Mutating a minibinder against a DUF4180 domain-containing protein

Target, a DUF4180 domain-containing protein from the Terrabacteria group (possibly one domain of it): MTTTLETIHDVPVLMCAAEGGRIARESDALDLIGDAGYQGAGWVVVPVERFDEAFFELRTRVAGDIVQKFVQYGVRLAVIGDISRHTEASSSLRDFVRECNRGRQTWFLTDLDELRDRLRG

Starting binder, 65 residues: MNYEIRVVRDDEEDAEIIQAIIRLDGRQHVLVAEWPYDSDEPRAEVKDPEDEELAELLLEVLRSQ

Folding the sequences together gives this model.
Amino acid sequence: MTTTLETIHDVPVLMCAAEGGRIARESDALDLIGDAGYQGAGWVVVPVERFDEAFFELRTRVAGDIVQKFVQYGVRLAVIGDISRHTEASSSLRDFVRECNRGRQTWFLTDLDELRDRLRG
Amino acid sequence: MNYEIRVVRDDEEDAEIIQAIIRLDGRQHVLVAEWPYDSDEPRAEVKDPEDEELAELLLEVLRSQ
């Protein structure tokens, strides 16, 4: 699993490659959280391509379980990419994404420019 | 106690599945509960002991609605 430590507005961020294994369960989240701790990152940034369909289907509990692991270990998660096909198909997912984005723990953002803007302030 | 709870509800075959976003003490938690259609009580199975108080809060809120 390829990751790169970057600094954005003085915030250390662990950037995951778009290519790599699926992030499908809590153990996958723990691996990323461990890598972030080892490298001193407070954020893990994951491209949407790393998740399967189940992550975006709230009834599967995959998203909830993964997100809460990040919360429990004090590491923030940003999911980067276009998820409009999922949010257009599910009002519950659309609401979930909106509520997450109101805070600073878990973000669903379209691109890295949006991430850079949010980390500034 | 300063908290905010937002719930997102989905129907399953035998139960309603509830994703709860709980903002408390500057942190944003996600917990999952379910409410079987044939039960008067919602339930939440927490995997970590540190989430037990949050789960109790969520269940109390769900019961009051």

The site was mostly helical. Target L58, V67, V71 and F96 offered nonpolar surface, bordered by charged and polar residues including R59, R61, D65, Q68, S92 and E99. The binder laid three strands across it, with further contacts from its loops and a helix. All structures and binding effects here came from model predictions, and experiments might show something different. Each step mutated the best design so far, called the parent.

1. E34->A left predicted binding essentially unchanged. Binder E34, on the third strand, had no steady partner, and alanine only grazed target R61, so little was lost or gained. The starting design remained the parent.

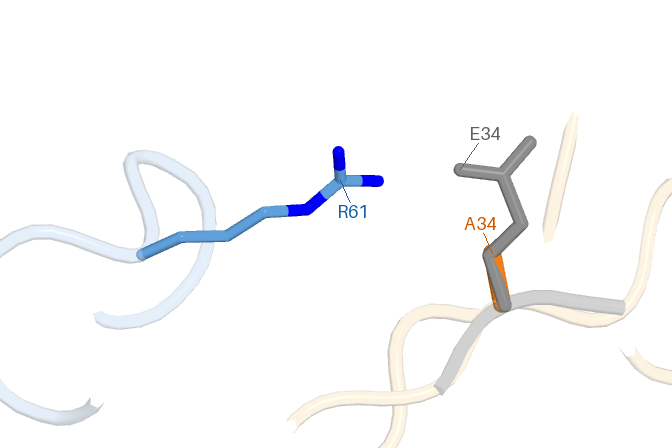
E34->A beside target R61, with the old side chain in gray, the new one in orange and the target in blue. Here and below, any dashes link polar atoms that lie close in one sampled model; the text goes by what most predictions agree on, which may be fewer bonds.

2. Q19->I/R27->N/E50->S was predicted to weaken binding greatly. In the parent, binder Q19 and R27, on the second and third strands, hydrogen-bonded to the backbones of target L58 and V71, respectively, while binder E50 in the helix brushed target Q72. The variant could not be placed reliably, and the loss could not be assigned to any one mutation.

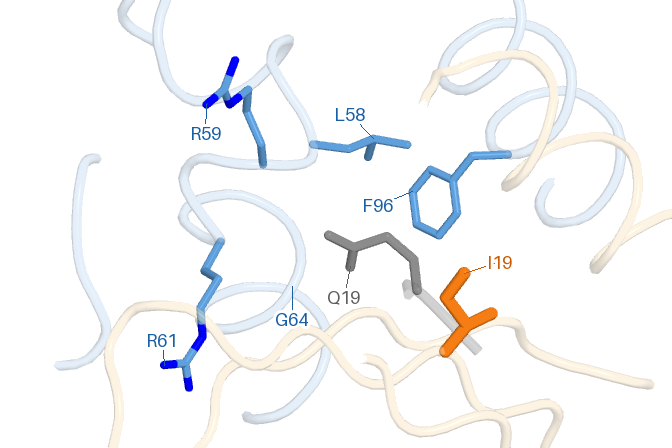
Q19->I among target L58, R59, R61, G64 and F96.

3. With M1->P, predicted affinity increased. Neither methionine nor proline at the binder's N terminus made a lasting contact with the target, so the contacts did not explain the gain. This variant became the parent.

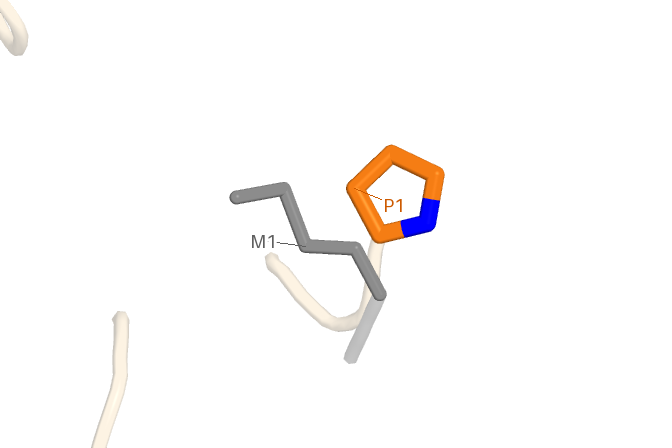
M1->P, with no target residue near enough to draw.

4. After K47->N, predicted binding was about the same. The binder's loop lysine had formed a salt bridge with target E26, and asparagine hydrogen-bonded to the same residue. A neutral polar partner apparently served as well as a charged one, and the parent kept K47.

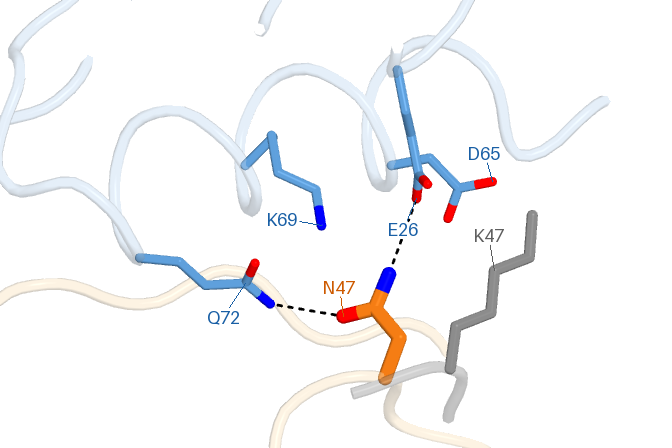
K47->N with target E26, D65, K69 and Q72.

5. Q28->L/E50->T reduced predicted binding and was dropped. Binder Q28, on the third strand, had rested against target Q105, and binder E50 had lightly touched target Q72. The variant's binding geometry was uncertain. Leucine may have suited the polar surroundings poorly, but binder E50 had also been replaced in step 2, and its loss could have contributed.

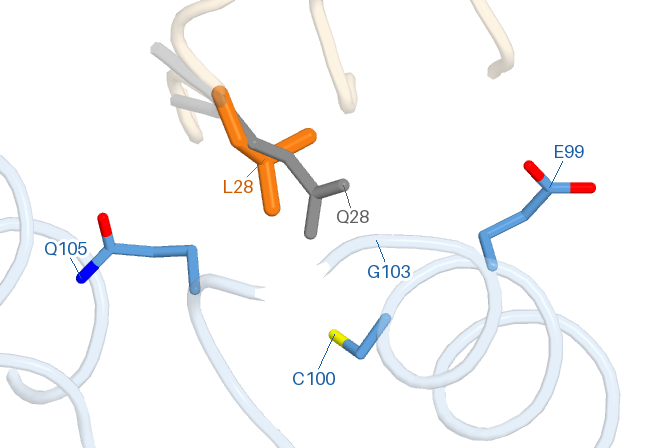
Q28->L near target E99, C100, G103 and Q105.

6. The H29->Q variant was predicted to bind much more weakly. Binder H29, on the third strand, had hydrogen-bonded to target Q68 and packed against target Q68 and V71. With glutamine, no dependable arrangement of the complex emerged. Since glutamine can also form hydrogen bonds, the ring's shape and packing may have been what mattered.

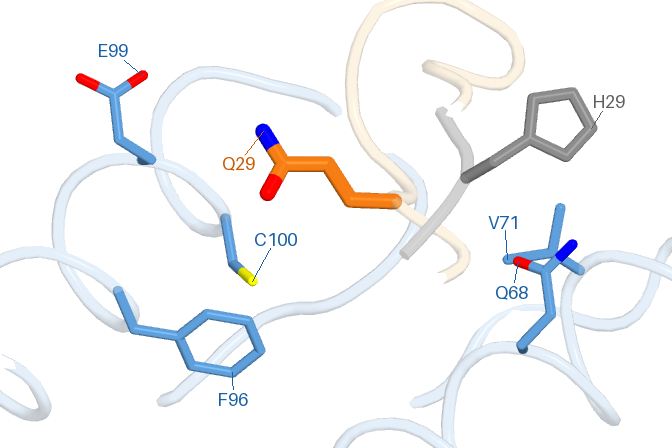
H29->Q laid onto the parent's pose, near target Q68, V71 and F96.

7. Predicted affinity decreased with E12->K/R23->L/L54->M. Binder R23, on the second strand, had made a salt bridge and a backbone hydrogen bond with target E99, and leucine kept neither. Binder K12 in the loop only skimmed target R59, where glutamate had packed, perhaps because of like charges. Binder M54 in the helix lost a faint contact with target Q68. New contacts formed elsewhere, but binder H29 also let go of target Q68, leaving several possible causes.

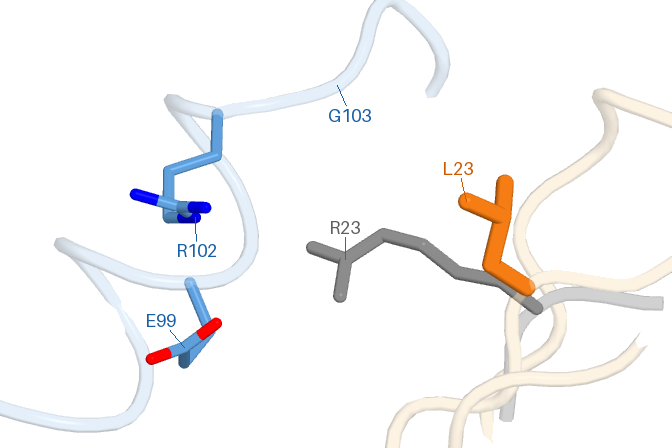
R23->L facing target E99, R102 and G103.

8. R6->V/V8->A/L31->F sharply reduced predicted binding. On the first strand, binder R6 had formed a salt bridge with target E99, and binder V8 had covered target S92, D95 and F96. Binder L31 had scarcely reached target Q68. The variant had no trustworthy placement. Shrinking the side chain over target F96 was a plausible cost, though the other two mutations could not be excluded.

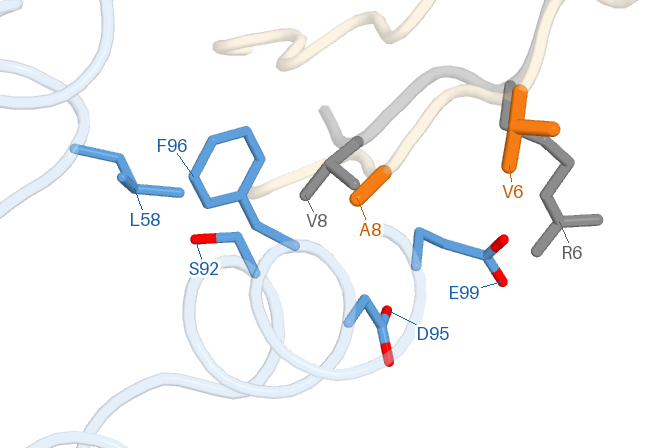
V8->A and R6->V opposite target L58, S92, D95, F96 and E99.

9. I21->K caused a large decrease in predicted affinity. Binder I21, on the second strand, had packed against target F96 and E99, and with lysine the binder could not be positioned with confidence. Burying a charge against the aromatic ring probably cost more than any pairing with the glutamate could repay.

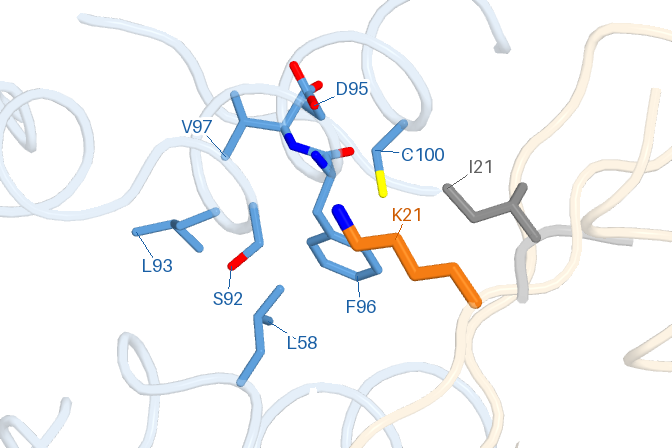
I21->K superimposed on the parent's pose, near target L58, D95, F96 and C100.

10. V7->A/Q19->I improved predicted binding. Binder I19 gave up glutamine's hydrogen bond to the backbone of target L58, but kept the packing there and extended it to target G64 and F96. Binder D10 also exchanged its hydrogen bond to target S92 for contacts with target L58 and R59. Binder position 7 had no steady contact before or after, so better nonpolar coverage by I19 was the likelier cause, though it was not isolated. Its presence in step 2 suggested that the loss there involved the accompanying mutations. Both A7 and I19 were carried forward.

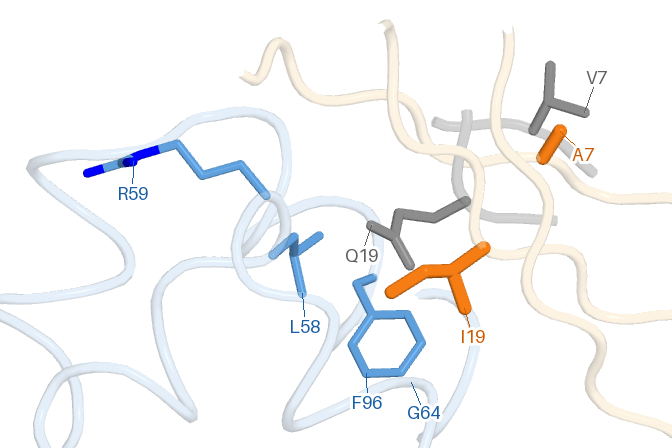
Q19->I and V7->A with target L58, R59, G64 and F96.

11. Q28->K was predicted to weaken binding severely. In this parent, binder Q28 made only glancing contacts with target V71, G103 and Q105, too little to explain such a loss, and the variant's pose was unreliable. Repulsion between the lysine and nearby target R104 was one possibility.

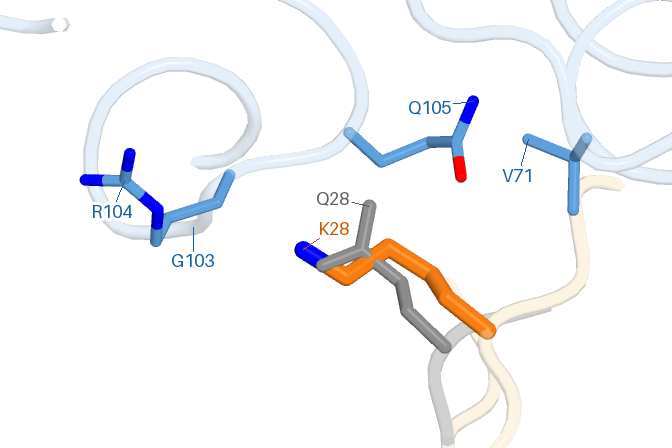
Q28->K beside target V71, G103, R104 and Q105.

12. With V8->I/E12->A/V32->I, the binder was predicted to bind much more tightly. Binder I8 set a larger side chain against the same target S92, D95 and F96, while binder I32 kept target R61 and G64 and also reached D65. Binder A12, like the glutamate before it, hardly touched target R59. A backbone hydrogen bond appeared between binder R9 and target S92, although a few packing contacts were lost elsewhere. Fuller packing by the isoleucines, which retain valine's strand-favoring branching, may have helped, but no mutation was tested alone. All three entered the parent.

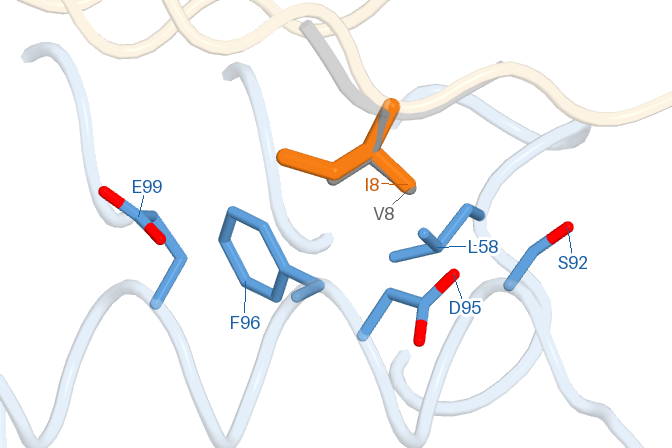
V8->I against target L58, S92, D95, F96 and E99.

13. L31->I/I32->D/E34->L lowered predicted affinity. Binder D32 kept only the packing on target G64 and brought a negative charge close to target D65. Binder L34 lost the salt bridge that E34 had by now formed with target R61, and binder position 31 stayed marginal. Given the neutral result of step 1, albeit in an earlier parent, the aspartate was the stronger suspect.

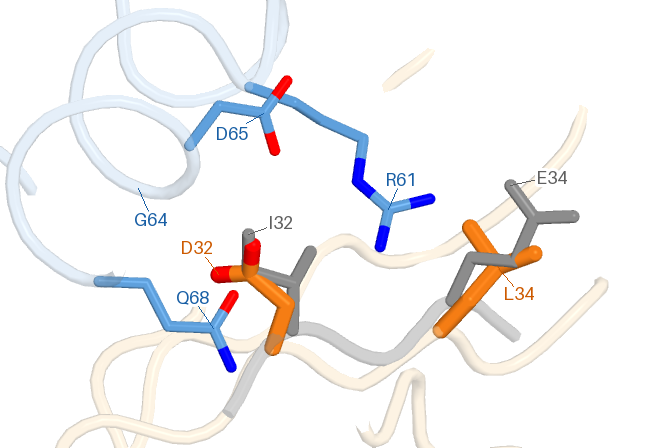
I32->D and E34->L near target R61, G64, D65 and Q68.

14. R6->Q/R23->K/Q28->N made no appreciable difference to predicted binding. Binder Q6 still lay against target E99, binder K23 had no stable contact, and binder N28 just reached target V71 and Q105. Both salt bridges to target E99 were gone, but so were two close approaches to the like-charged target R102, and these effects may have cancelled. The parent was retained.

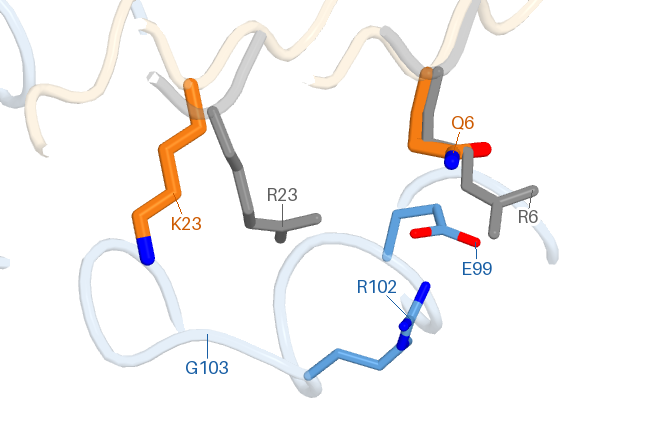
R6->Q and R23->K with target E99, R102 and G103.

15. Predicted binding was greatly reduced by D10->N/R23->A/E34->F. Binder D10, on the first strand, had hydrogen-bonded to the backbones of target L58 and R59; asparagine stayed against them but bonded to target S92 instead. Binder A23 and F34 lost the salt bridges to target E99 and R61, respectively. Since the R23 contacts had been dispensable in step 14, the lost bonds from D10 were a reasonable, unproven explanation.

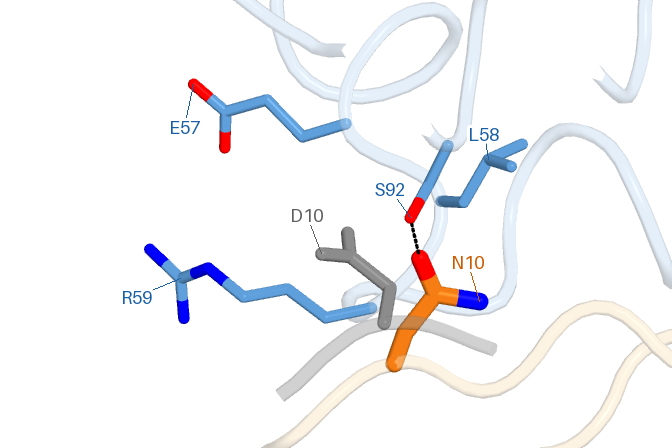
D10->N beside target E57, L58, R59 and S92.

16. The A12->I variant was predicted to bind more weakly. Isoleucine in this binder loop packed on target R59, and binder D11 gained a backbone hydrogen bond there. However, binder D10 traded its packing on target L58 and its bond to the target R59 backbone for a bond to target S92, which lost its backbone bond with binder R9. The extra bulk seemed to disturb more useful contacts than it added.

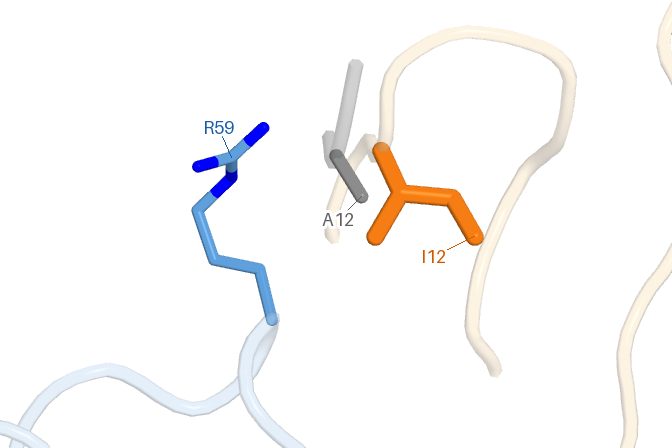
A12->I next to target R59.

17. I8->H/D10->M brought a steep decrease in predicted affinity. Binder H8 still met target D95 and F96 but no longer S92. Binder M10 preserved aspartate's packing without its hydrogen bonds to the target backbone. The bond from binder R9 to target S92 and the packing of binder I17 on target R59 also disappeared. Either mutation could have unsettled the first strand's fit.

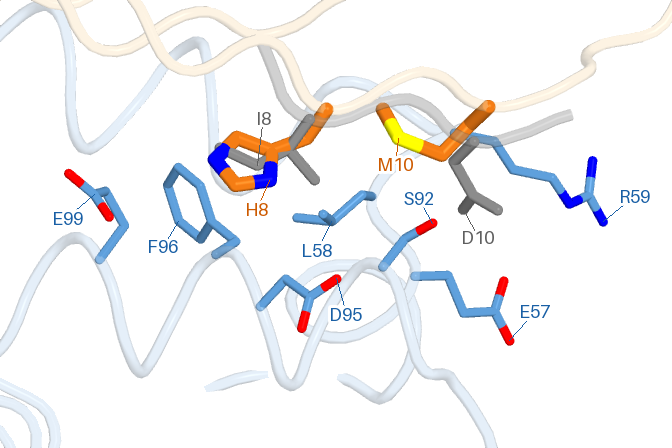
I8->H and D10->M with target L58, R59, S92, D95 and F96.

The best design was the one from step 12, carrying M1->P/V7->A/V8->I/E12->A/Q19->I/V32->I. It was predicted to bind much more tightly than the start, with a confidently modelled interface.

Final binder: PNYEIRAIRDDAEDAEIIIAIIRLDGRQHVLIAEWPYDSDEPRAEVKDPEDEELAELLLEVLRSQ

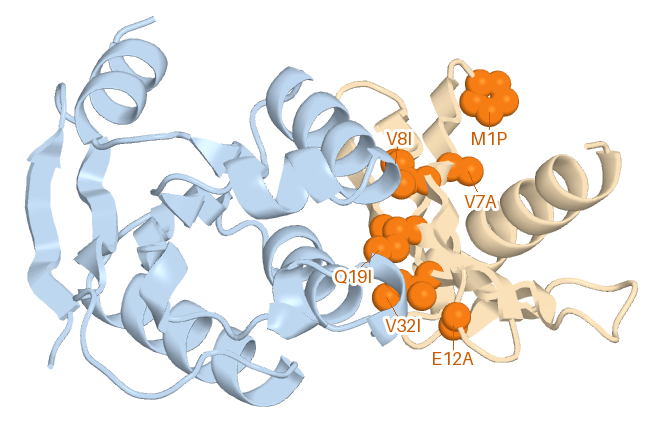
The final complex, with the target in pale blue, the binder in pale orange and side chains that differ from the start as orange spheres.

For this target, the predictions favored a sheet presenting branched nonpolar side chains: isoleucines at binder positions 8, 19 and 21 around target F96 and L58, and another at binder position 32 over target R61, G64 and D65. Around that core, they favored hydrogen bonds involving backbone, from binder D10 to target L58 and R59, binder R9 to target S92, and binder V30 to target Q68. Within the binder, they supported keeping aspartate at 10, histidine at 29 and a neutral amide at 28, and preferred alanine to isoleucine at 12. The salt bridges from binder positions 6, 23 and 47 appeared replaceable.

The clearest things to avoid in the binder were lysine at 21 or 28, glutamine at 29 and isoleucine at 12, each of which reduced predicted binding on its own. Alanine or histidine at 8, aspartate at 32 and replacement of D10 also looked unfavorable, although that evidence, like the support for the new isoleucines, came only from combined mutations.